# Side-chain swaps in an antibody Fv modelled against ribosomal protein L7AE

## The starting design

The starting design was an antibody Fv set against a helix and neighbouring strands and loops of L7AE, a large-subunit ribosomal protein from Bacillota. All structures, and all gains, losses and neutral effects described here, were computed rather than measured.

Target sequence: MERLRSSKKRIIGLKQTLKAIKNGTVNIVYLANDADEPIKNSILEECRGKDIEIVQIDTMKKLGEACGIDVNASCASILKG

Starting design: VH: QVQLQQSGPGLVKPSGTLSLTCAVSGASISNGHRFSWVRQSPGRGLEWIGGIYHDGSAYYSPSLKSRVTMSVDQPKNQFSLHLTSVTAADTAVYYCARLIIVNSYWGQGTLVTVSS VL: DIQLTQSPSSLSVSVGDRVTITCRASQAFSISLAWYQQKPGKAPKLLLYANKYLQSGVPSRFSGSGSGTDFTLTISSLQPEDFATYYCQHNSDYKFFGGGTKVEIK

In silico complex, binder last:
Amino acid sequence: MERLRSSKKRIIGLKQTLKAIKNGTVNIVYLANDADEPIKNSILEECRGKDIEIVQIDTMKKLGEACGIDVNASCASILKG
Amino acid sequence: QVQLQQSGPGLVKPSGTLSLTCAVSGASISNGHRFSWVRQSPGRGLEWIGGIYHDGSAYYSPSLKSRVTMSVDQPKNQFSLHLTSVTAADTAVYYCARLIIVNSYWGQGTLVTVSS
Amino acid sequence: DIQLTQSPSSLSVSVGDRVTITCRASQAFSISLAWYQQKPGKAPKLLLYANKYLQSGVPSRFSGSGSGTDFTLTISSLQPEDFATYYCQHNSDYKFFGGGTKVEIK
């Protein structure tokens, strides 16, 4: 979580995160436990067979706060270095 | 094609330090990479020791936290385990691993025996 | 601190039997539950991830179910090659394993 807070290369939200996974530009995805099931399933399916770590965050509120936004976030990532 | 290759001594004296290194091939250690060490005493279950991110940030099992450190050497594409003040109870097969939700990658395992 | 309790600790079963192994977590999980198979002298092999997804190359006789705190691995018709020890794992920041279930062919 602290790594997400300090990053200059954050990607936030399902659409951007799925695109980054497809393009191979991330090694890690943050996923909120209380995100809707279809959102969680989309991330799991897109990561299938790839070397991508999925880190679970307790709530969308906590993930939004870690991303520095005033709204909930279902998922986020950090671009490769 | 991430592959993990372990190295380090298989015999350690009581009260000494257990030190193992894991070389990563098939990818350069980079943002978002996290690696683990896991051990298994003879005839017993798997015990997660801890994990380390590419930048050296580490998380340790509470039961071992006082005796364990981990490090990463990005230029060498390696990460390491150090466990201090070992006793016979630390005799185990030690694995380095990358344990992600959708996959796992394991080193070959190293039997480390703690004996005089 | 998350604890995983597997049951049973061991089974003696026959080829063709339906095998059920349970894993109970001290806290609710979303997608972090994995199942591993380990044969003597080998590294553990990931069978299922995120409760129910089969890893590549794992036979369809293996299935996973459950949510929250209670999870089940099922082998619908045990084969001789399924003799092994099975572990559940909470695959999150801390990656704790259950105590294991040894499955022996009767």

The prefixes H: and L: mark the binder's heavy and light chains, and unprefixed residues belong to the target. Numbering is sequential along each chain and follows no antibody scheme.

CDR-H3 lay along target residues Asp51 to Ile54, with H:Arg98 forming salt bridges to Asp51 and Glu53 and H:Ile100 resting against Asp51, Ile52 and Glu53. CDR-H1 reached Asn27, and CDR-H2 engaged Arg3. The light chain covered the helix bearing Lys40, Asn41 and Leu44, and hydrogen-bonded to Arg48 and Gln56.

## L:Leu54 to Pro and L:Asp93 to Glu

The sequence containing these swaps was predicted to bind about as tightly as the starting design, which was kept. In CDR-L2, proline lost the backbone hydrogen bond that L:Leu54 had made to Arg48. In CDR-L3, the longer glutamate settled against Val55, which aspartate had only grazed. The changes may have been minor or may have cancelled.

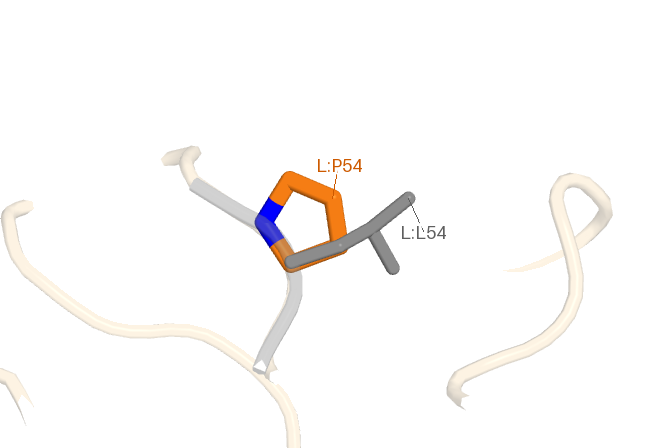
L:Leu54 to Pro, with no target residue near enough to draw; close-ups show the old side chain in gray, the new one in orange and target residues in blue. In every panel, a dashed line is a polar contact in that particular model; the text goes by what most predictions agree on, which may be fewer bonds.

## H:Ile100 to Asn and L:Ala50 to Val

After these swaps, the binder showed a predicted loss in affinity, and both were dropped. Asparagine in CDR-H3 kept contact with Glu53 but left Asp51 and Ile52, while valine in CDR-L2 touched Leu44 as alanine had. A polar amide probably replaced the hydrophobic side chain poorly, although crowding by the valine could not be excluded.

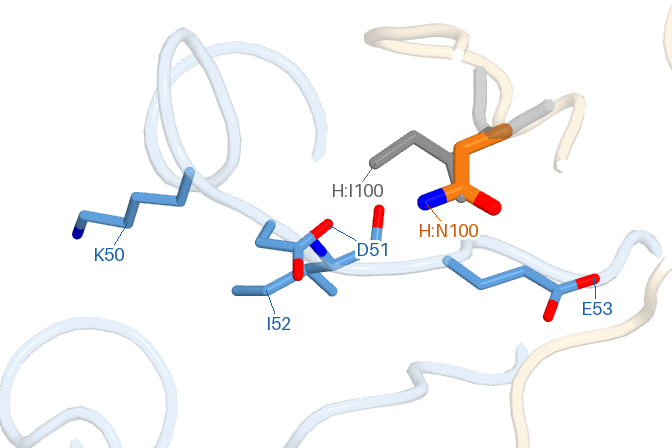
H:Ile100 to Asn, with target Lys50, Asp51, Ile52 and Glu53.

## H:His33 to Phe and L:Ser32 to Tyr

The binder with these swaps roughly matched the best design so far in predicted affinity and did not replace it. Phenylalanine in CDR-H1 traded the histidine's contact with Asn27 for Asp51, Ile52 and Glu53. Tyrosine in CDR-L1 lay against and hydrogen-bonded to Gln56, which serine had scarcely reached. These gains may have been offset by losses elsewhere, including the bond from L:Ser30 to Lys40.

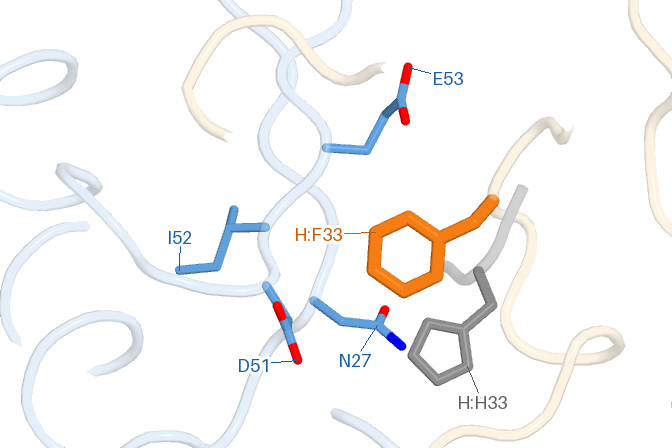
H:His33 to Phe, with target Asn27, Asp51, Ile52 and Glu53.

## L:Tyr49 to Thr

Carrying this framework swap, the binder was essentially unchanged in predicted binding, so tyrosine stayed. The shorter threonine lost the hydrogen bond to Arg48 and made no lasting target contact. L:Tyr53 gained contact with Arg48 while releasing its bond to Asn41, so a neighbour may have partly compensated.

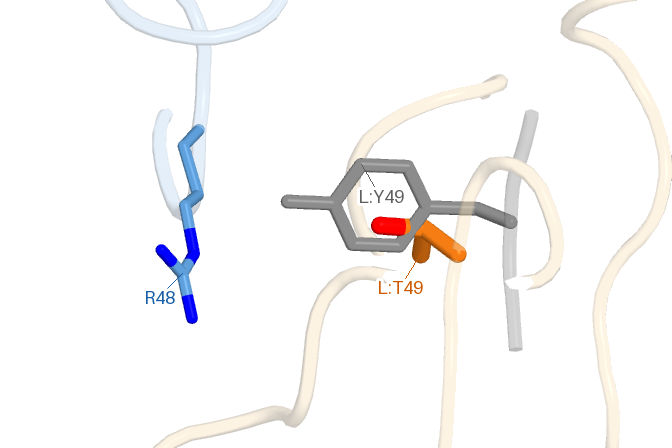
L:Tyr49 to Thr, with target Arg48.

## L:Ser30 to Arg and L:Asp93 to Asn

For this mutant, the model expected binding to hold, and neither swap was retained. Arginine in CDR-L1 still touched Asn33 but lacked the serine's hydrogen bond to Lys40, for which another positive side chain is a poor partner. Asparagine lost the aspartate's faint contact with Val55. Neither interaction appeared essential in this design.

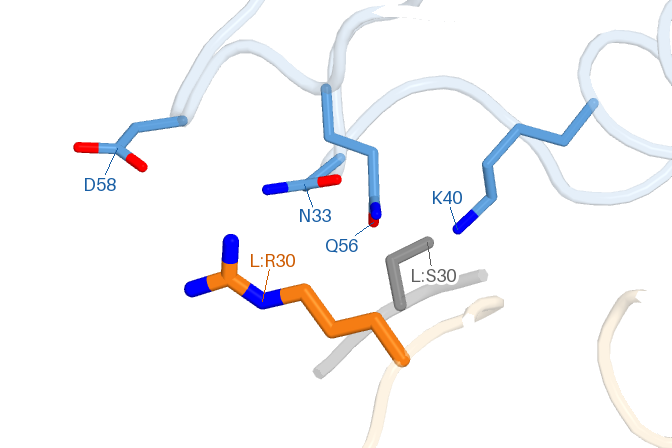
L:Ser30 to Arg, with target Asn33, Lys40, Gln56 and Asp58.

## H:Arg98 to Gln

When this swap was introduced, predicted binding was greatly weakened, and arginine was kept. The neutral, shorter glutamine lost the salt bridges to Asp51 and Glu53 and had no stable target contact. New hydrogen bonds from H:Asn103 and H:Tyr105 to Asp51 did not make up the difference, suggesting that this acidic patch needed a positive charge with enough reach.

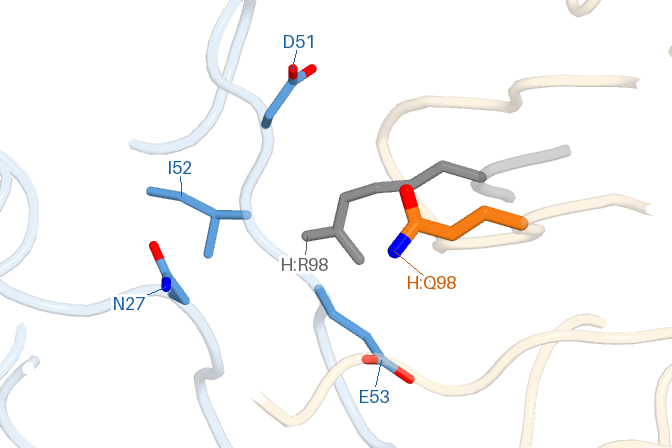
H:Arg98 to Gln, with target Asn27, Asp51, Ile52 and Glu53.

## H:Arg98 to Asn and H:Tyr105 to Gly

The sequence containing these swaps was predicted to bind more loosely than the best design so far and was set aside. Both CDR-H3 residues had touched Asp51, and neither replacement engaged the target. The binder shifted, with H:His33 hydrogen-bonding to the Asp51 backbone and H:Tyr53 to Glu53. The result again fitted a need for the arginine, though the shift and the second swap blurred attribution.

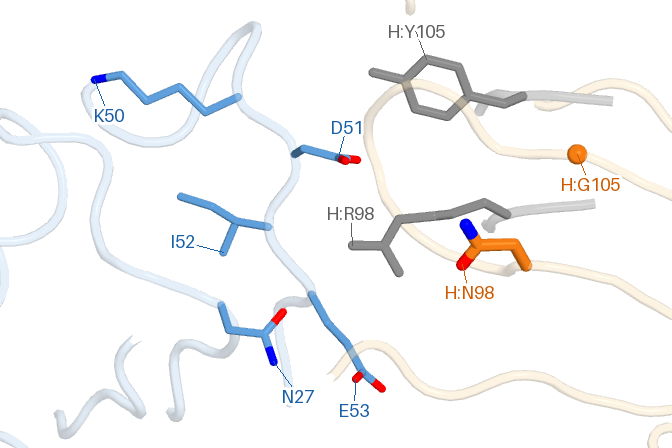
H:Arg98 to Asn and H:Tyr105 to Gly, with target Asn27, Lys50, Asp51, Ile52 and Glu53.

## H:Ile100 to Trp

After this swap, predicted affinity was on a par with the best design so far, which remained in place. Tryptophan covered Asp51, Ile52 and Glu53 just as isoleucine had, so the site apparently accepted extra bulk without rewarding it. H:Arg98 lost its salt bridge to Glu53 but kept the one to Asp51, hinting that the latter mattered more.

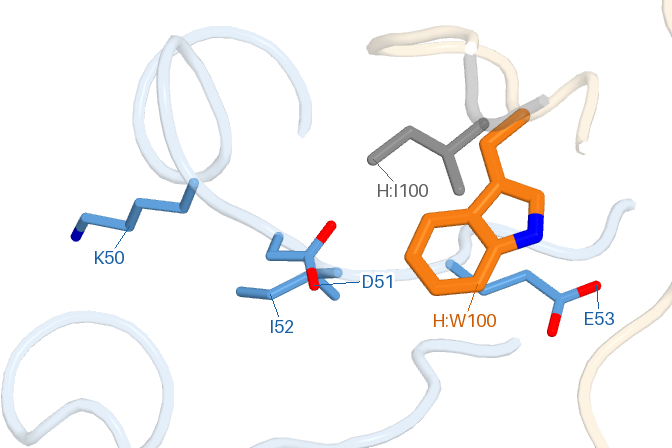
H:Ile100 to Trp, with target Lys50, Asp51, Ile52 and Glu53.

## H:Leu99 to Lys

The binder with this swap fell far short of the best design so far in predicted affinity and was discarded. Both leucine and lysine only brushed Glu53, so direct contacts did not explain the loss. One possibility is that leucine supported the shape of CDR-H3 in a way that a charged side chain could not.

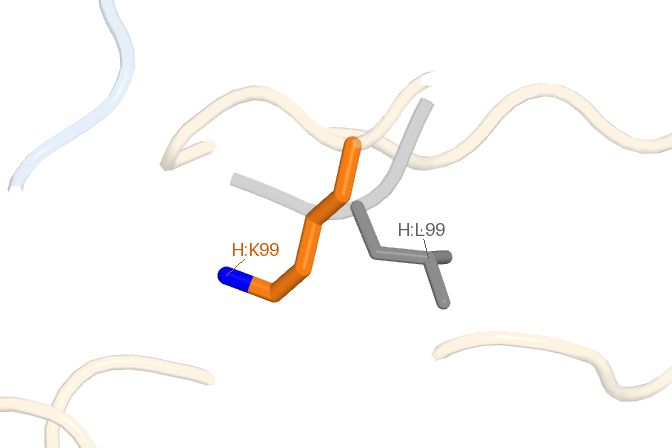
H:Leu99 to Lys, with no target residue near enough to draw.

## L:Ile31 to Phe

Carrying this swap, the binder was improved in predicted binding and became the best design so far. Isoleucine in CDR-L1 had touched Leu44 and Gln56, with a backbone hydrogen bond to the latter. Phenylalanine gave up that bond but kept those contacts and extended to target Leu31, Asn33, Lys40 and Ile54. The ring probably buried more of the partly hydrophobic surface between helix and strands.

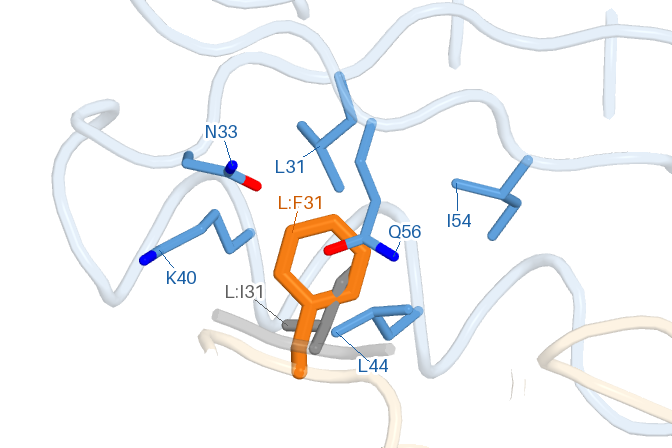
L:Ile31 to Phe, with target Leu31, Asn33, Lys40, Leu44, Ile54 and Gln56.

## H:Ile100 to Leu

For this swap, made on the design carrying L:Phe31, the model expected binding to hold, and it was not adopted. Isoleucine had touched Asp51 and Ile52 in that design, whereas leucine touched Asp51 and Glu53. The two isomers, alike in size and hydrophobicity, seemed interchangeable here.

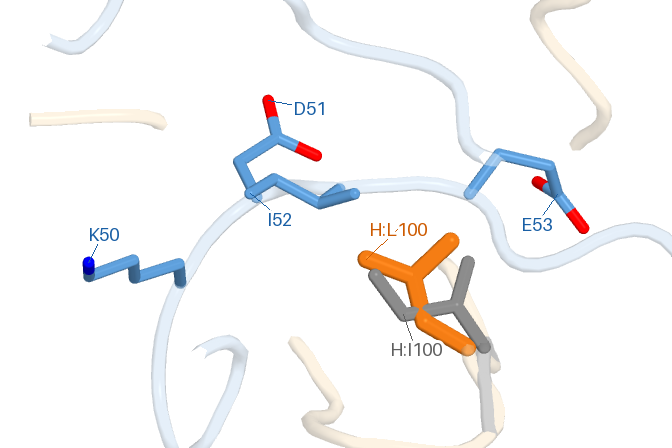
H:Ile100 to Leu, with target Lys50, Asp51, Ile52 and Glu53.

## H:Ile100 to Leu and L:Tyr53 to Ile

When these swaps were introduced together, predicted binding improved, and both were carried forward. Leucine now spanned Asp51, Ile52 and Glu53. In CDR-L2, isoleucine kept the tyrosine's contacts with Leu44 and Glu45 but lost those with Asn41, including a hydrogen bond. Because the leucine alone had been neutral, the gain probably came from L:Ile53 or from the pairing. A compact aliphatic side chain may have suited the helix surface around Leu44.

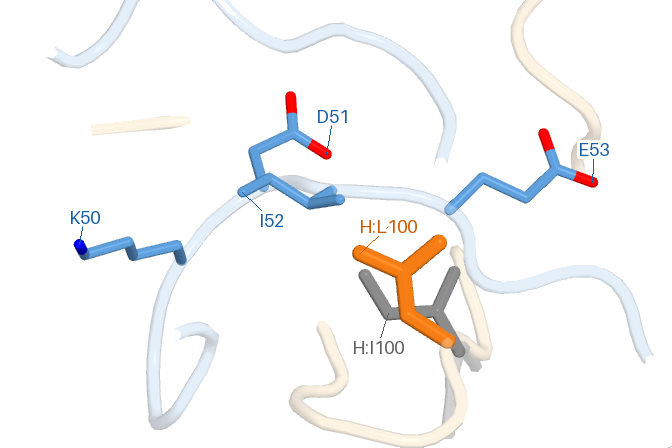
H:Ile100 to Leu, with target Lys50, Asp51, Ile52 and Glu53.

## H:Tyr105 to Glu and L:Phe31 to Leu

The sequence containing these swaps was predicted to bind more tightly and became the best design so far. L:Leu31 lay along the helix at Glu37, Lys40 and Asn41, leaving much of the surface that phenylalanine had covered. Glutamate replaced the tyrosine's contact with Asp51 by a nearby like charge, normally unfavorable.

These local changes did not readily explain the gain. Elsewhere, however, hydrogen bonds formed between the backbones of H:Leu100 and Ile54, from the H:Arg34 backbone to Glu53, and from H:His33 to the Asn27 backbone. The heavy chain may have seated better, but neither swap could be credited alone.

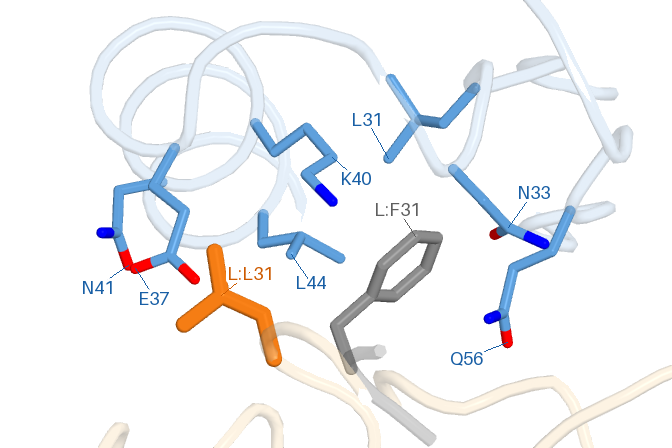
L:Phe31 to Leu, with target Leu31, Asn33, Glu37, Lys40, Asn41, Leu44 and Gln56.

## H:Leu100 to His

After this swap, the binder showed a large predicted loss in affinity, and leucine was kept. Histidine touched Ile52 and Glu53 and hydrogen-bonded to the Ile52 backbone, but the Asp51 contact and the backbone pairing with Ile54 disappeared. H:Val102 also left Ile54. Since tryptophan had been tolerated in an earlier design, polarity seemed a likelier cause than size.

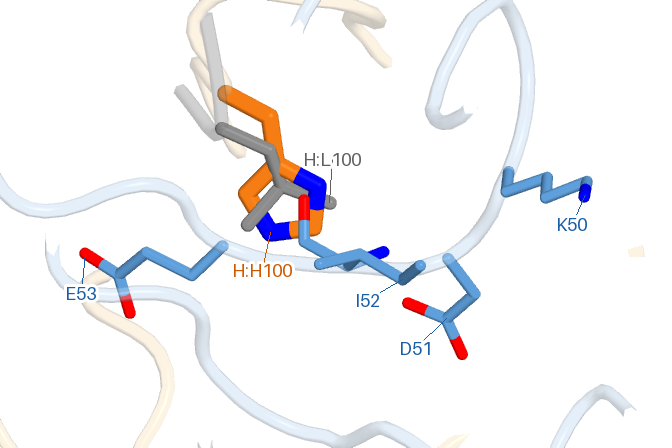
H:Leu100 to His, with target Lys50, Asp51, Ile52 and Glu53.

## H:His33 to Val and L:Ser30 to Lys

The binder with these swaps was predicted to underperform the best design so far by a wide margin and was not pursued. Valine touched Asn27, Ile52 and Glu53 but could not reproduce the histidine's hydrogen bonds to Asn27. Lysine lost the serine's bonds to Glu37 and Lys40, only skimming Asn33 and Asp34. The backbone pairing with Ile54 was lost too. Both positions had tolerated swaps in the starting design, so their more developed hydrogen bonding may have made one or both more sensitive.

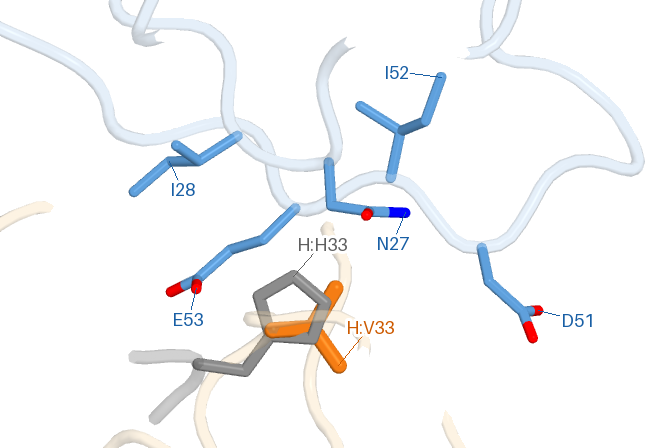
H:His33 to Val, with target Asn27, Ile28, Asp51, Ile52 and Glu53.

## L:Ser30 to Gly and L:Lys52 to Ser

Carrying these swaps, the binder was impaired in predicted binding, and both were dropped. Glycine, lacking a hydroxyl, lost the hydrogen bonds to Glu37 and Lys40, and the backbone bond from L:Asn91 to Gln56 also disappeared. Neither lysine nor serine at L:52 engaged the target. The glycine was therefore the likelier cause, though it was not tested alone.

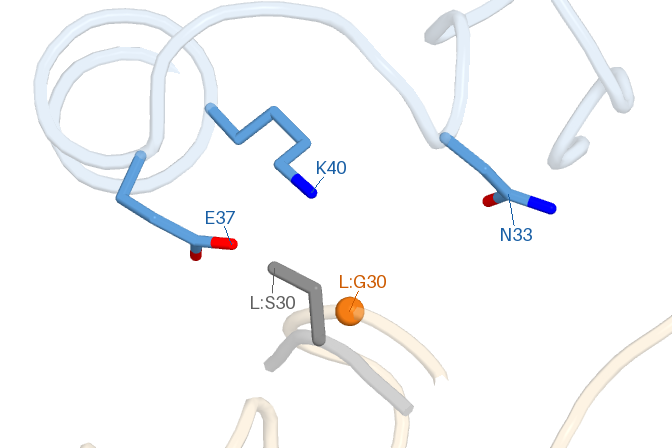
L:Ser30 to Gly, with target Asn33, Glu37 and Lys40.

## The best design and what the target favored

The best design overall carried H:Ile100 to Leu, H:Tyr105 to Glu, L:Ile31 to Leu and L:Tyr53 to Ile. It was predicted to bind far better than the starting design, with a confidently modelled interface.

Final design: VH: QVQLQQSGPGLVKPSGTLSLTCAVSGASISNGHRFSWVRQSPGRGLEWIGGIYHDGSAYYSPSLKSRVTMSVDQPKNQFSLHLTSVTAADTAVYYCARLLIVNSEWGQGTLVTVSS VL: DIQLTQSPSSLSVSVGDRVTITCRASQAFSLSLAWYQQKPGKAPKLLLYANKILQSGVPSRFSGSGSGTDFTLTISSLQPEDFATYYCQHNSDYKFFGGGTKVEIK

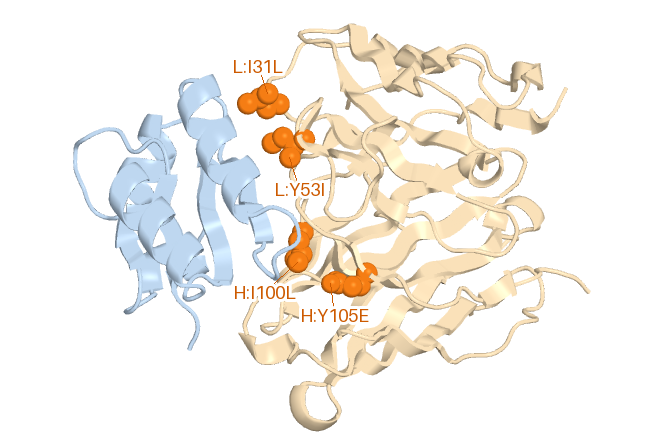
The whole final complex, with the target in pale blue, the binder in pale orange and side chains that differ from the start as orange spheres.

Along target residues Asp51 to Ile54, the predictions favored arginine at H:98, paired with Asp51, and a hydrophobic side chain at H:100, ideally with its backbone bonded to Ile54. Leucine was preferred to lysine at H:99 despite little direct contact. On the helix, they favored phenylalanine or leucine at L:31 and isoleucine at L:53, although the last two were seen only alongside other swaps. Paired swaps also pointed to keeping the hydrogen bonds from H:His33 to Asn27 and from L:Ser30 to Glu37 and Lys40.

The predictions argued against neutral amides at H:98, a charge at H:99 and polar side chains such as histidine or asparagine at H:100. They also gave no support to copying H:Glu105 as a rule, since it sat near a like charge and was never tested alone.